A binder to RPABC1, a subunit shared by RNA polymerases I, II and III, faced a surface where nonpolar side chains lay among charged and polar ones. The chemical problem was to cover the former without stripping the latter of water and leaving them unpaired.

Target sequence: MDDEAETYKLWRIRKTVLQMCHDRGYLVSQDELDQSLEQFKGVFGDKPSEGKPARSQLIVMVAHNDDPTDTLIVQFPDNPKIGVDPIKGFFKKMQGDAKNARIPHSILVVQIGLTPAARELIGELQNKKFSFEVFLESELLINITEHHLVPKHVILTPEEKQELLNR

Starting nanobody: QVQLVETGGGLVQAGGSLRLSCAASGNTSNILLMGWFRQAPGKQRELVAAIQSTGFTTYADSVKGRFTISRDNTKGSVYLQMNSLKPEDTAVYYCAAFGFDSLDYLNQYWGRGTQVTVSS

Computed backbone of the complex, before any changes:
């Protein structure tokens, strides 16, 4: 995929994620929600093959309007397929400690998917009541705010799986 | 390694203003997001404001319109202008920085904090 097509894709994906965060009650500025492709290029660049942007630069951190301790972080890992070590890193951040903020909600936007070991680890983490969501880039190119479908690549807790099946 | 040092805290009367500064040093090239968190006695640390290297900003609802975060990307410094201060803003304010290491771990770096006290 050439730089022009990749830049357009990254802009669309980030715009969709920001809209999703806003729809969930997280404080996202109108300027960011309404960011044009040209504004995106001015801020992030238009040469992703040269790391302008690197996917990691697309990070989002927002707080819920009702509760500023309810922090959501959206990450765009540079690795196309996410293994165990990045998942462990995300989990460490969610736990917090006496000196570090707890980050209770995470969204991962992945290019290809998860390794089998990473998928298994996320399943094991369900017992600790931390919230992950995983989206493929391709899923976010569709305007999911106008669809009733749940992304099929999201790793669900046992409770979420049961609720989905009961629909 | 990233080191963060906060300055600018103090005692101020309600309605007053303070400007917090956070100086960053060390390997700051991988810092993607910086911000301010605060913690009052008996409460959990909460996000106040954050700014990405791109200039995108986020604010807690309780400070929106009163506080402004800004960043000097060349120095890696971040600032919090706090106007129309209220007693409820009394807290220790912590500077934070977030970045990925070469193993895709998201690292948090924190300052020691600066006390802000707003008297009624």
């Amino acid at each position: 995929m050439d730089d022009e097509a990749e830049t357009y894709k990254l802009w669309r994906i980030r715009k969709t994620v920001l809209q999703m965060c806003h729809d969930r009650g997280y404080l996202v500025s109108q300027d960011e929600l309404d960011q044009s492709l040209e504004q995106f290029k001015g801020v992030f660049g238009d040469k992703p093959s040269e790391g302008k942007p690197a996917r990691s630069q697309l990070i989002v951190m927002v707080a819920h309007n009702d509760d500023p301790t309810d922090t959501l972080i959206v990450q765009f890992p540079d690795n196309p397929k996410i293994g165990v070590d990045p998942i462990k890193g995300f989990f460490k951040k969610m736990q917090g400690d006496a000196k570090n903020a707890r980050i209770p909600h995470s969204i991962l936007v992945v290019q290809i998917g998860l390794t089998p070991a990473a998928r298994e680890l996320i399943g094991e983490l369900q017992n600790k009541k931390f919230s992950f969501e995983v989206f493929l880039e391709s899923e976010l190119l569709i305007n999911i705010t106008e669809h009733h479908l749940v992304p099929k690549h999201v790793i669900l807790t046992p409770e979420e799986k049961q609720e989905l099946l009961n629909r | 390694q990233v080191q963060l040092v906060e300055t600018g805290g103090g005692l101020v009367q309600a309605g007053g203003s303070l400007r917090l500064s956070c100086a960053a040093s060390g390997n700051t090239s991988n810092i993607l997001l910086m911000g301010w968190f605060r913690q009052a006695p008996g409460k959990q640390r909460e996000l106040v404001a954050a700014i990405q290297s791109t200039g995108f900003t986020t604010y807690a609802d309780s400070v929106k319109g009163r506080f402004t975060i800004s960043r000097d990307n060349t120095k890696g410094s971040v600032y919090l202008q706090m106007n129309s201060l209220k007693p409820e803003d009394t807290a220790v304010y912590y500077c934070a920085a977030f970045g990925f290491d070469s193993l895709d771990y998201l690292n948090q770096y924190w300052g020691r904090g600066t006390q802000v006290t707003v008297s009624s």

Every structure here, and every gain, loss or lack of effect, was computed rather than measured. Each candidate added mutations to the template, the best binder so far. Residues are numbered sequentially along each chain, without an antibody numbering scheme.

## Candidate 1: position 98

The CDR3 mutation p.Phe98Leu reduced predicted binding. Leucine still lay against target Met61, but binder Phe37 left target Ala101, and binder Trp110 lost its hydrogen bond to target Asn100. The larger ring may have helped seat these framework residues.

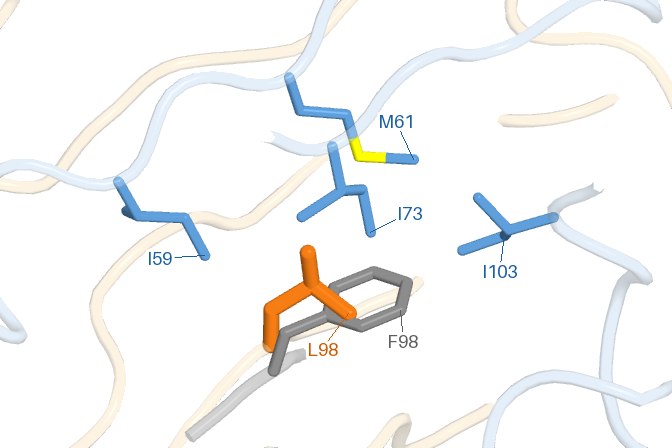
The p.Phe98Leu mutation near target Met61 and Ile103, with the old side chain gray, the new one orange and target residues blue. Here and below, any dashes link polar atoms that lie close in one sampled model; the discussion ignores those that don't recur across predictions.

## Candidate 2: positions 105 and 106

Together, p.Tyr105Ser and p.Leu106Ala reduced predicted binding. These CDR3 positions had rested on target Asp85 and Gln75. In a shifted pose, serine met target Gly96, while alanine touched target Met94 and Ile103 and made a backbone hydrogen bond with Lys93. Framework hydrogen bonds to target Lys99 and Pro68 disappeared, suggesting that the smaller side chains could not hold the original arrangement.

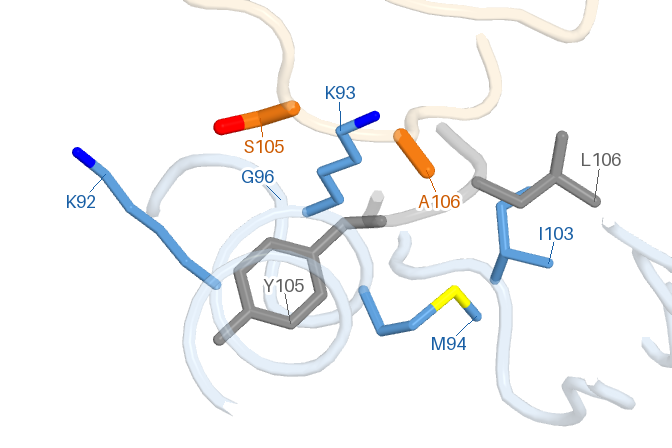
The p.Tyr105Ser and p.Leu106Ala mutations near target Lys93, Met94 and Gly96, with the old binder overlaid on the new pose.

## Candidate 3: positions 32, 59 and 106

With p.Leu32Tyr, p.Tyr59Ile and p.Leu106Glu, predicted binding fell sharply, and the complex could not be modelled reliably. Binder Leu32 had contacted target Ser56 and Gln57, while binder Tyr59 only grazed the target. Putting a charge at 106, near target Ile73 and Phe90, was plausibly costly, but was not tested alone.

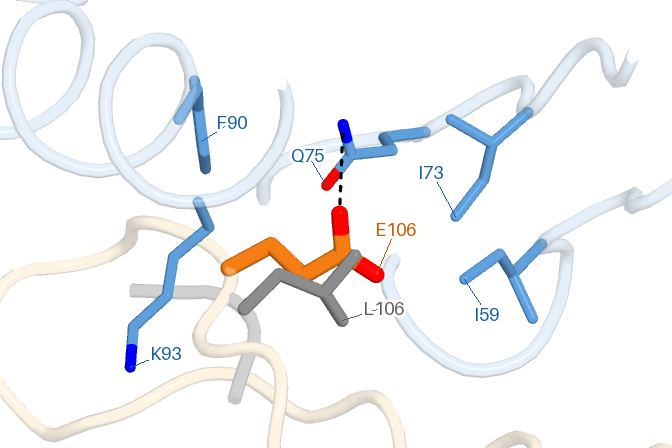
The p.Leu106Glu mutation beside target Ile73, Gln75 and Phe90.

## Candidate 4: positions 98 and 103

The pair p.Phe98Thr and p.Leu103Phe also greatly reduced predicted binding, leaving the placement uncertain. Binder Leu103 had hardly reached target Pro86, whereas binder Phe98 had covered target Met61. Losing that ring was a possible cause, consistent with candidate 1.

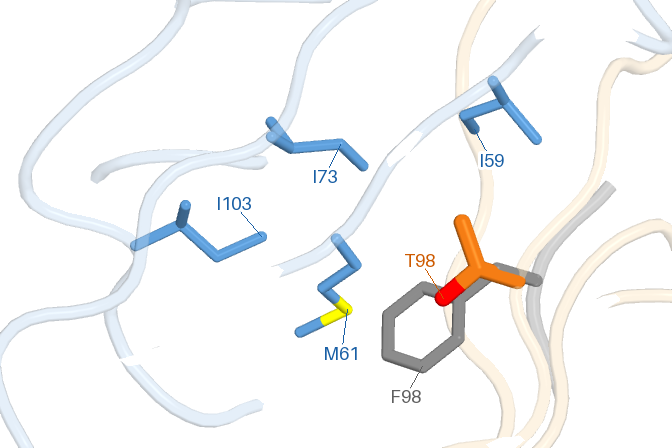
The p.Phe98Thr mutation beside target Ile59, Met61 and Ile103.

## Candidate 5: position 56

In CDR2, p.Phe56Lys reduced predicted binding. Lysine kept phenylalanine's contact with target Glu32 and added a salt bridge to it, but the binder lost contacts with target Val62, Lys99 and Ala101. An exposed ion pair competes with water and may have repaid too little.

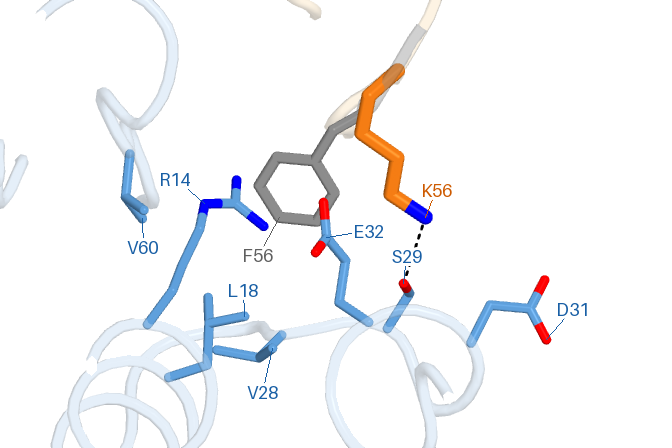
The p.Phe56Lys mutation near target Arg14, Asp31 and Glu32.

## Candidate 6: positions 58 and 108

Predicted binding improved with p.Thr58Asn and p.Gln108Ser, which entered the template. Position 58 stayed against target Val62 but exchanged a hydrogen bond to the target's Met61 backbone for bonds to its Ser29 backbone and Glu32. Serine largely gave up glutamine's contacts with target Lys93 and Ala101, while binder Phe37 and Leu47 settled onto target Met61. Asparagine's amide appeared to suit its polar neighbors, although either mutation could have supplied the gain.

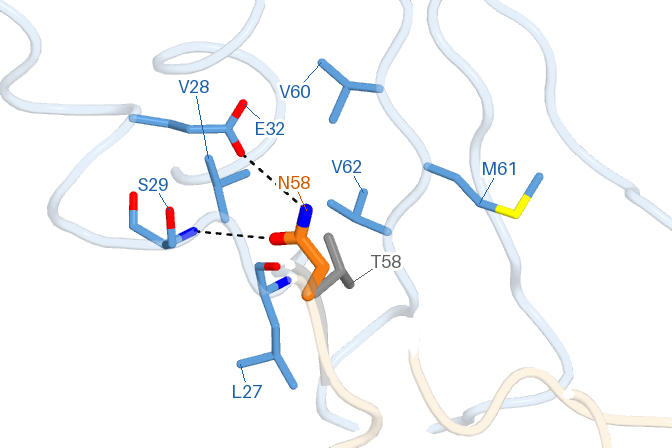
The p.Thr58Asn mutation among target Ser29, Glu32, Met61 and Val62.

## Candidate 7: positions 56, 103 and 105

Combining p.Phe56Val, p.Leu103Tyr and p.Tyr105Glu reduced predicted binding severely. In this template, binder Phe56 spanned target Asp31, Glu32, Gln35, Val43 and Phe44; valine reached only Glu32. Position 103 remained peripheral. Glutamate lost tyrosine's contacts with target Asp85 and Pro86, perhaps through repulsion from the aspartate. Binder Gln52 also lost hydrogen bonds to target Arg14 and Glu32.

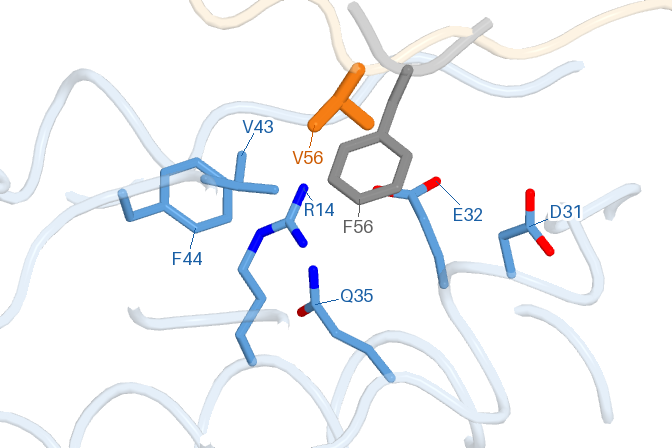
The p.Phe56Val mutation near target Glu32, Val43 and Phe44.

## Candidate 8: position 59

On its own, p.Tyr59Glu reduced predicted binding. Both side chains merely brushed target Leu27, so the contacts did not explain the loss.

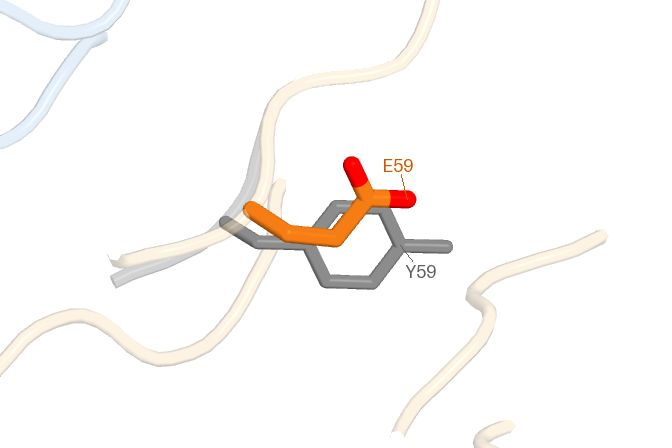
The p.Tyr59Glu mutation, with no target residue close enough to draw.

## Candidate 9: position 57

The mutation p.Thr57Leu left predicted binding essentially unchanged and was not retained. Like threonine, leucine scarcely touched target Ser29, so its extra nonpolar surface apparently had little to cover.

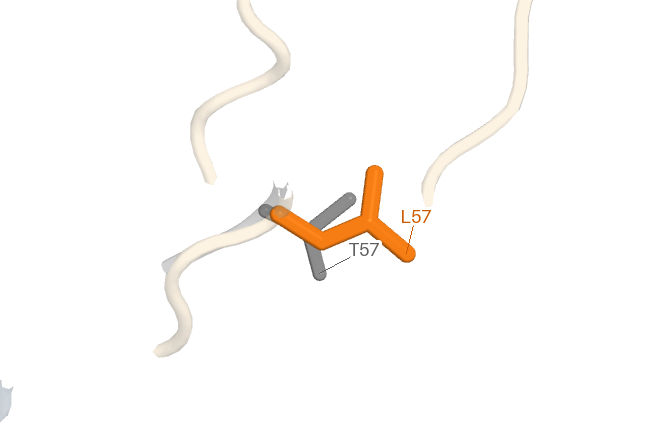
The p.Thr57Leu mutation, with no target residue within drawing range.

## Candidate 10: position 57

With p.Thr57Trp, predicted binding was reduced. The indole also made only glancing contact with target Ser29. Elsewhere, binder Tyr105 slipped off target Gly89, but the contacts offered no clear cause.

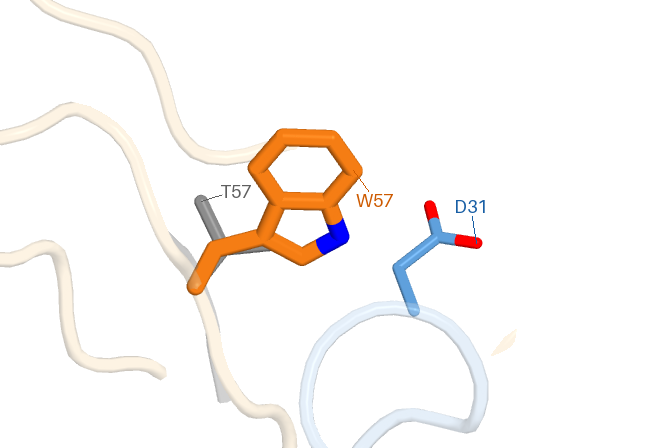
The p.Thr57Trp mutation near target Asp31.

## Candidate 11: position 56

Introducing p.Phe56Pro improved predicted binding and gave a new template. Proline kept contact with target Glu32 and Val43 but surrendered the rest of phenylalanine's broad footprint. Because contact shrank, the benefit may have come from proline restricting the CDR2 backbone, which lysine and valine could not do in the same way.

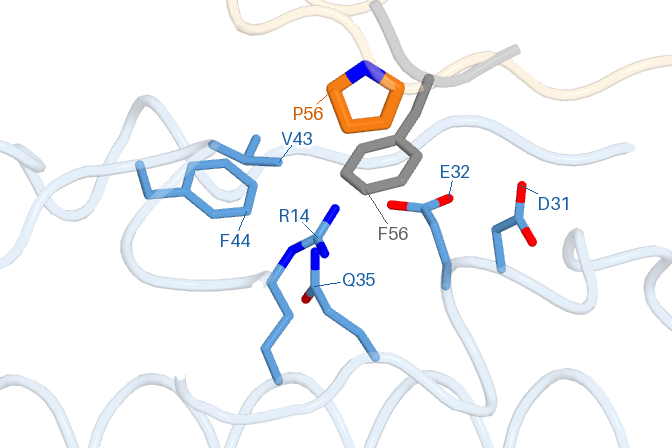
The p.Phe56Pro mutation near target Glu32, Val43 and Phe44.

## Candidate 12: positions 56 and 105

A large drop in predicted binding followed p.Pro56Arg and p.Tyr105Asn, and no dependable pose emerged. The mutations removed proline's constraint beside target Val43 and the ring resting on target Asp85 and Pro86. Either loss could have mattered.

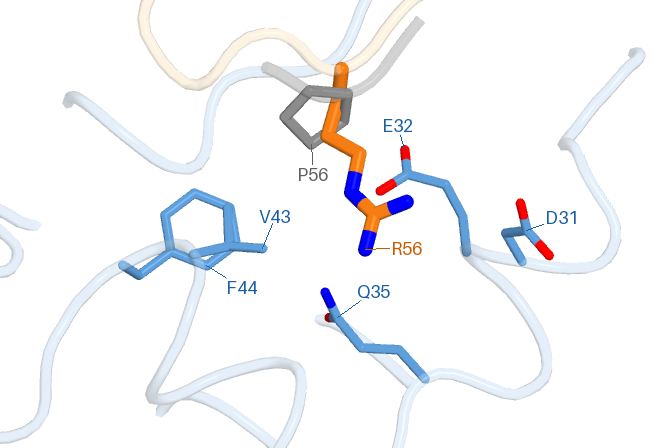
The p.Pro56Arg mutation near target Asp31, Glu32 and Val43.

## Candidate 13: positions 33, 103 and 106

The conservative set p.Leu33Val, p.Leu103Ile and p.Leu106Ile strongly reduced predicted binding. In CDR1, valine kept target Ile59 and Met61 but lost Val60. Position 103 stayed marginal, and 106 still met target Phe90 and Lys93. Binder Asn58, however, lost its hydrogen bonds to target Ser29 and Glu32. Branching nearer the backbone may have disturbed the fit, though no single mutation could be blamed.

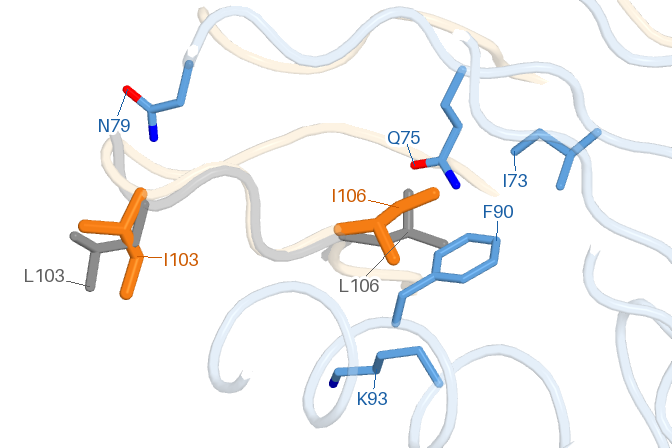
The p.Leu106Ile and p.Leu103Ile mutations near target Asn79, Phe90 and Lys93.

## Candidate 14: positions 56 and 59

Predicted binding was reduced by p.Pro56Ser with p.Tyr59Val. Serine gained a hydrogen bond to target Asp31 but left Val43, and binder Gln52 released target Arg14. Position 59 remained almost out of contact. A looser CDR2 was one possible explanation, but replacing Tyr59 had already proved costly alone.

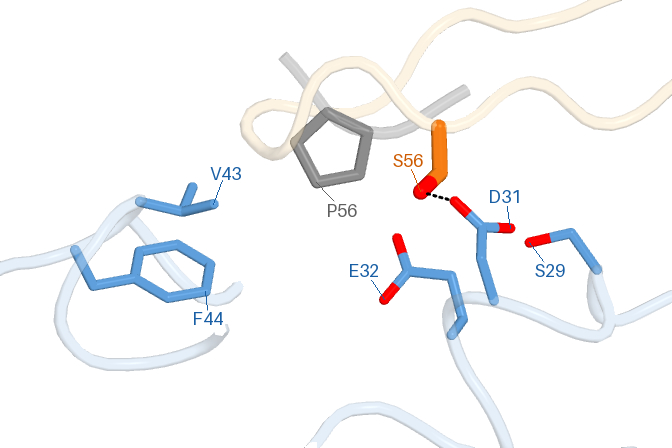
The p.Pro56Ser mutation near target Asp31, Glu32 and Val43.

## Candidate 15: positions 58, 100 and 105

The combination of p.Asn58His, p.Phe100Asn and p.Tyr105Leu improved predicted binding, and all were kept. Histidine preserved the hydrogen bond to target Glu32 and contact with Val62, but lost the bond to Ser29. Position 100 traded packing against target Ile59, Gln75 and Phe90 for a hydrogen bond to Ser56. Whereas tyrosine had lain on target Asp85 and Pro86, leucine nestled among target Gln75, Pro77, Pro86, Ile87, Phe90 and Leu108. It may have taken over nonpolar surface vacated by binder Phe100, so the mutations could have depended on one another.

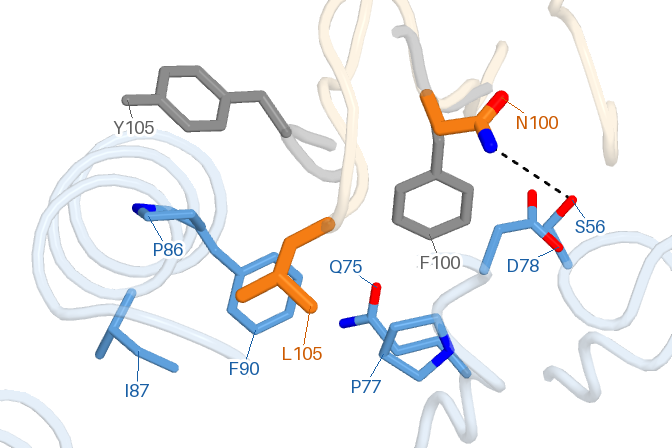
The p.Tyr105Leu and p.Phe100Asn mutations near target Ser56, Gln75, Pro86, Ile87 and Phe90.

## What the predictions favored

Candidate 15 was the best overall, with a confidently modelled interface and predicted binding greatly improved over the start. It carried p.Phe56Pro, p.Thr58His, p.Phe100Asn, p.Tyr105Leu and p.Gln108Ser.

Final nanobody: QVQLVETGGGLVQAGGSLRLSCAASGNTSNILLMGWFRQAPGKQRELVAAIQSTGPTHYADSVKGRFTISRDNTKGSVYLQMNSLKPEDTAVYYCAAFGNDSLDLLNSYWGRGTQVTVSS

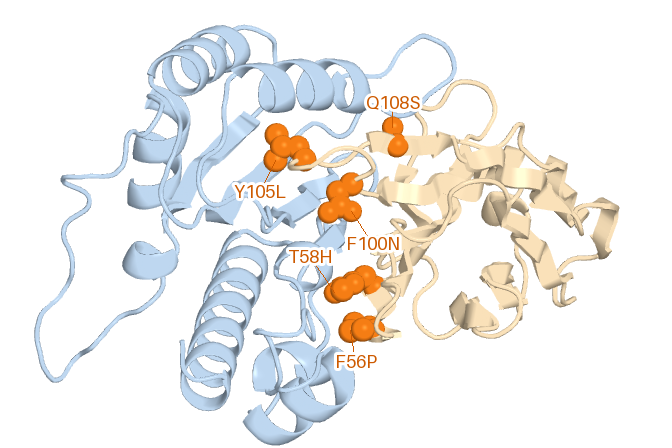
The final complex, with the target pale blue, the binder pale orange and side chains that differ from the start as orange spheres.

The predictions favored nonpolar cover over target Ile59, Met61 and Ile103, supplied by binder Leu33, Phe37, Leu47 and Phe98, with the ring at 98 preferred to leucine. Binder leucines at 105 and 106 covered the patch around target Phe90. Polar contacts bordered this core: binder Gln52 paired with target Arg14, His58 with target Glu32, and Asn100 with target Ser56, while framework Arg45 and Leu47 bonded to the target's backbone. Proline was the preferred residue at binder position 56.

The predictions argued against lysine at 56, tryptophan at 57 and glutamate at 59. More tentatively, since these changes came in groups, they disfavored small polar or acidic residues at 105, and shrinking, charging or reshaping the leucine at 106.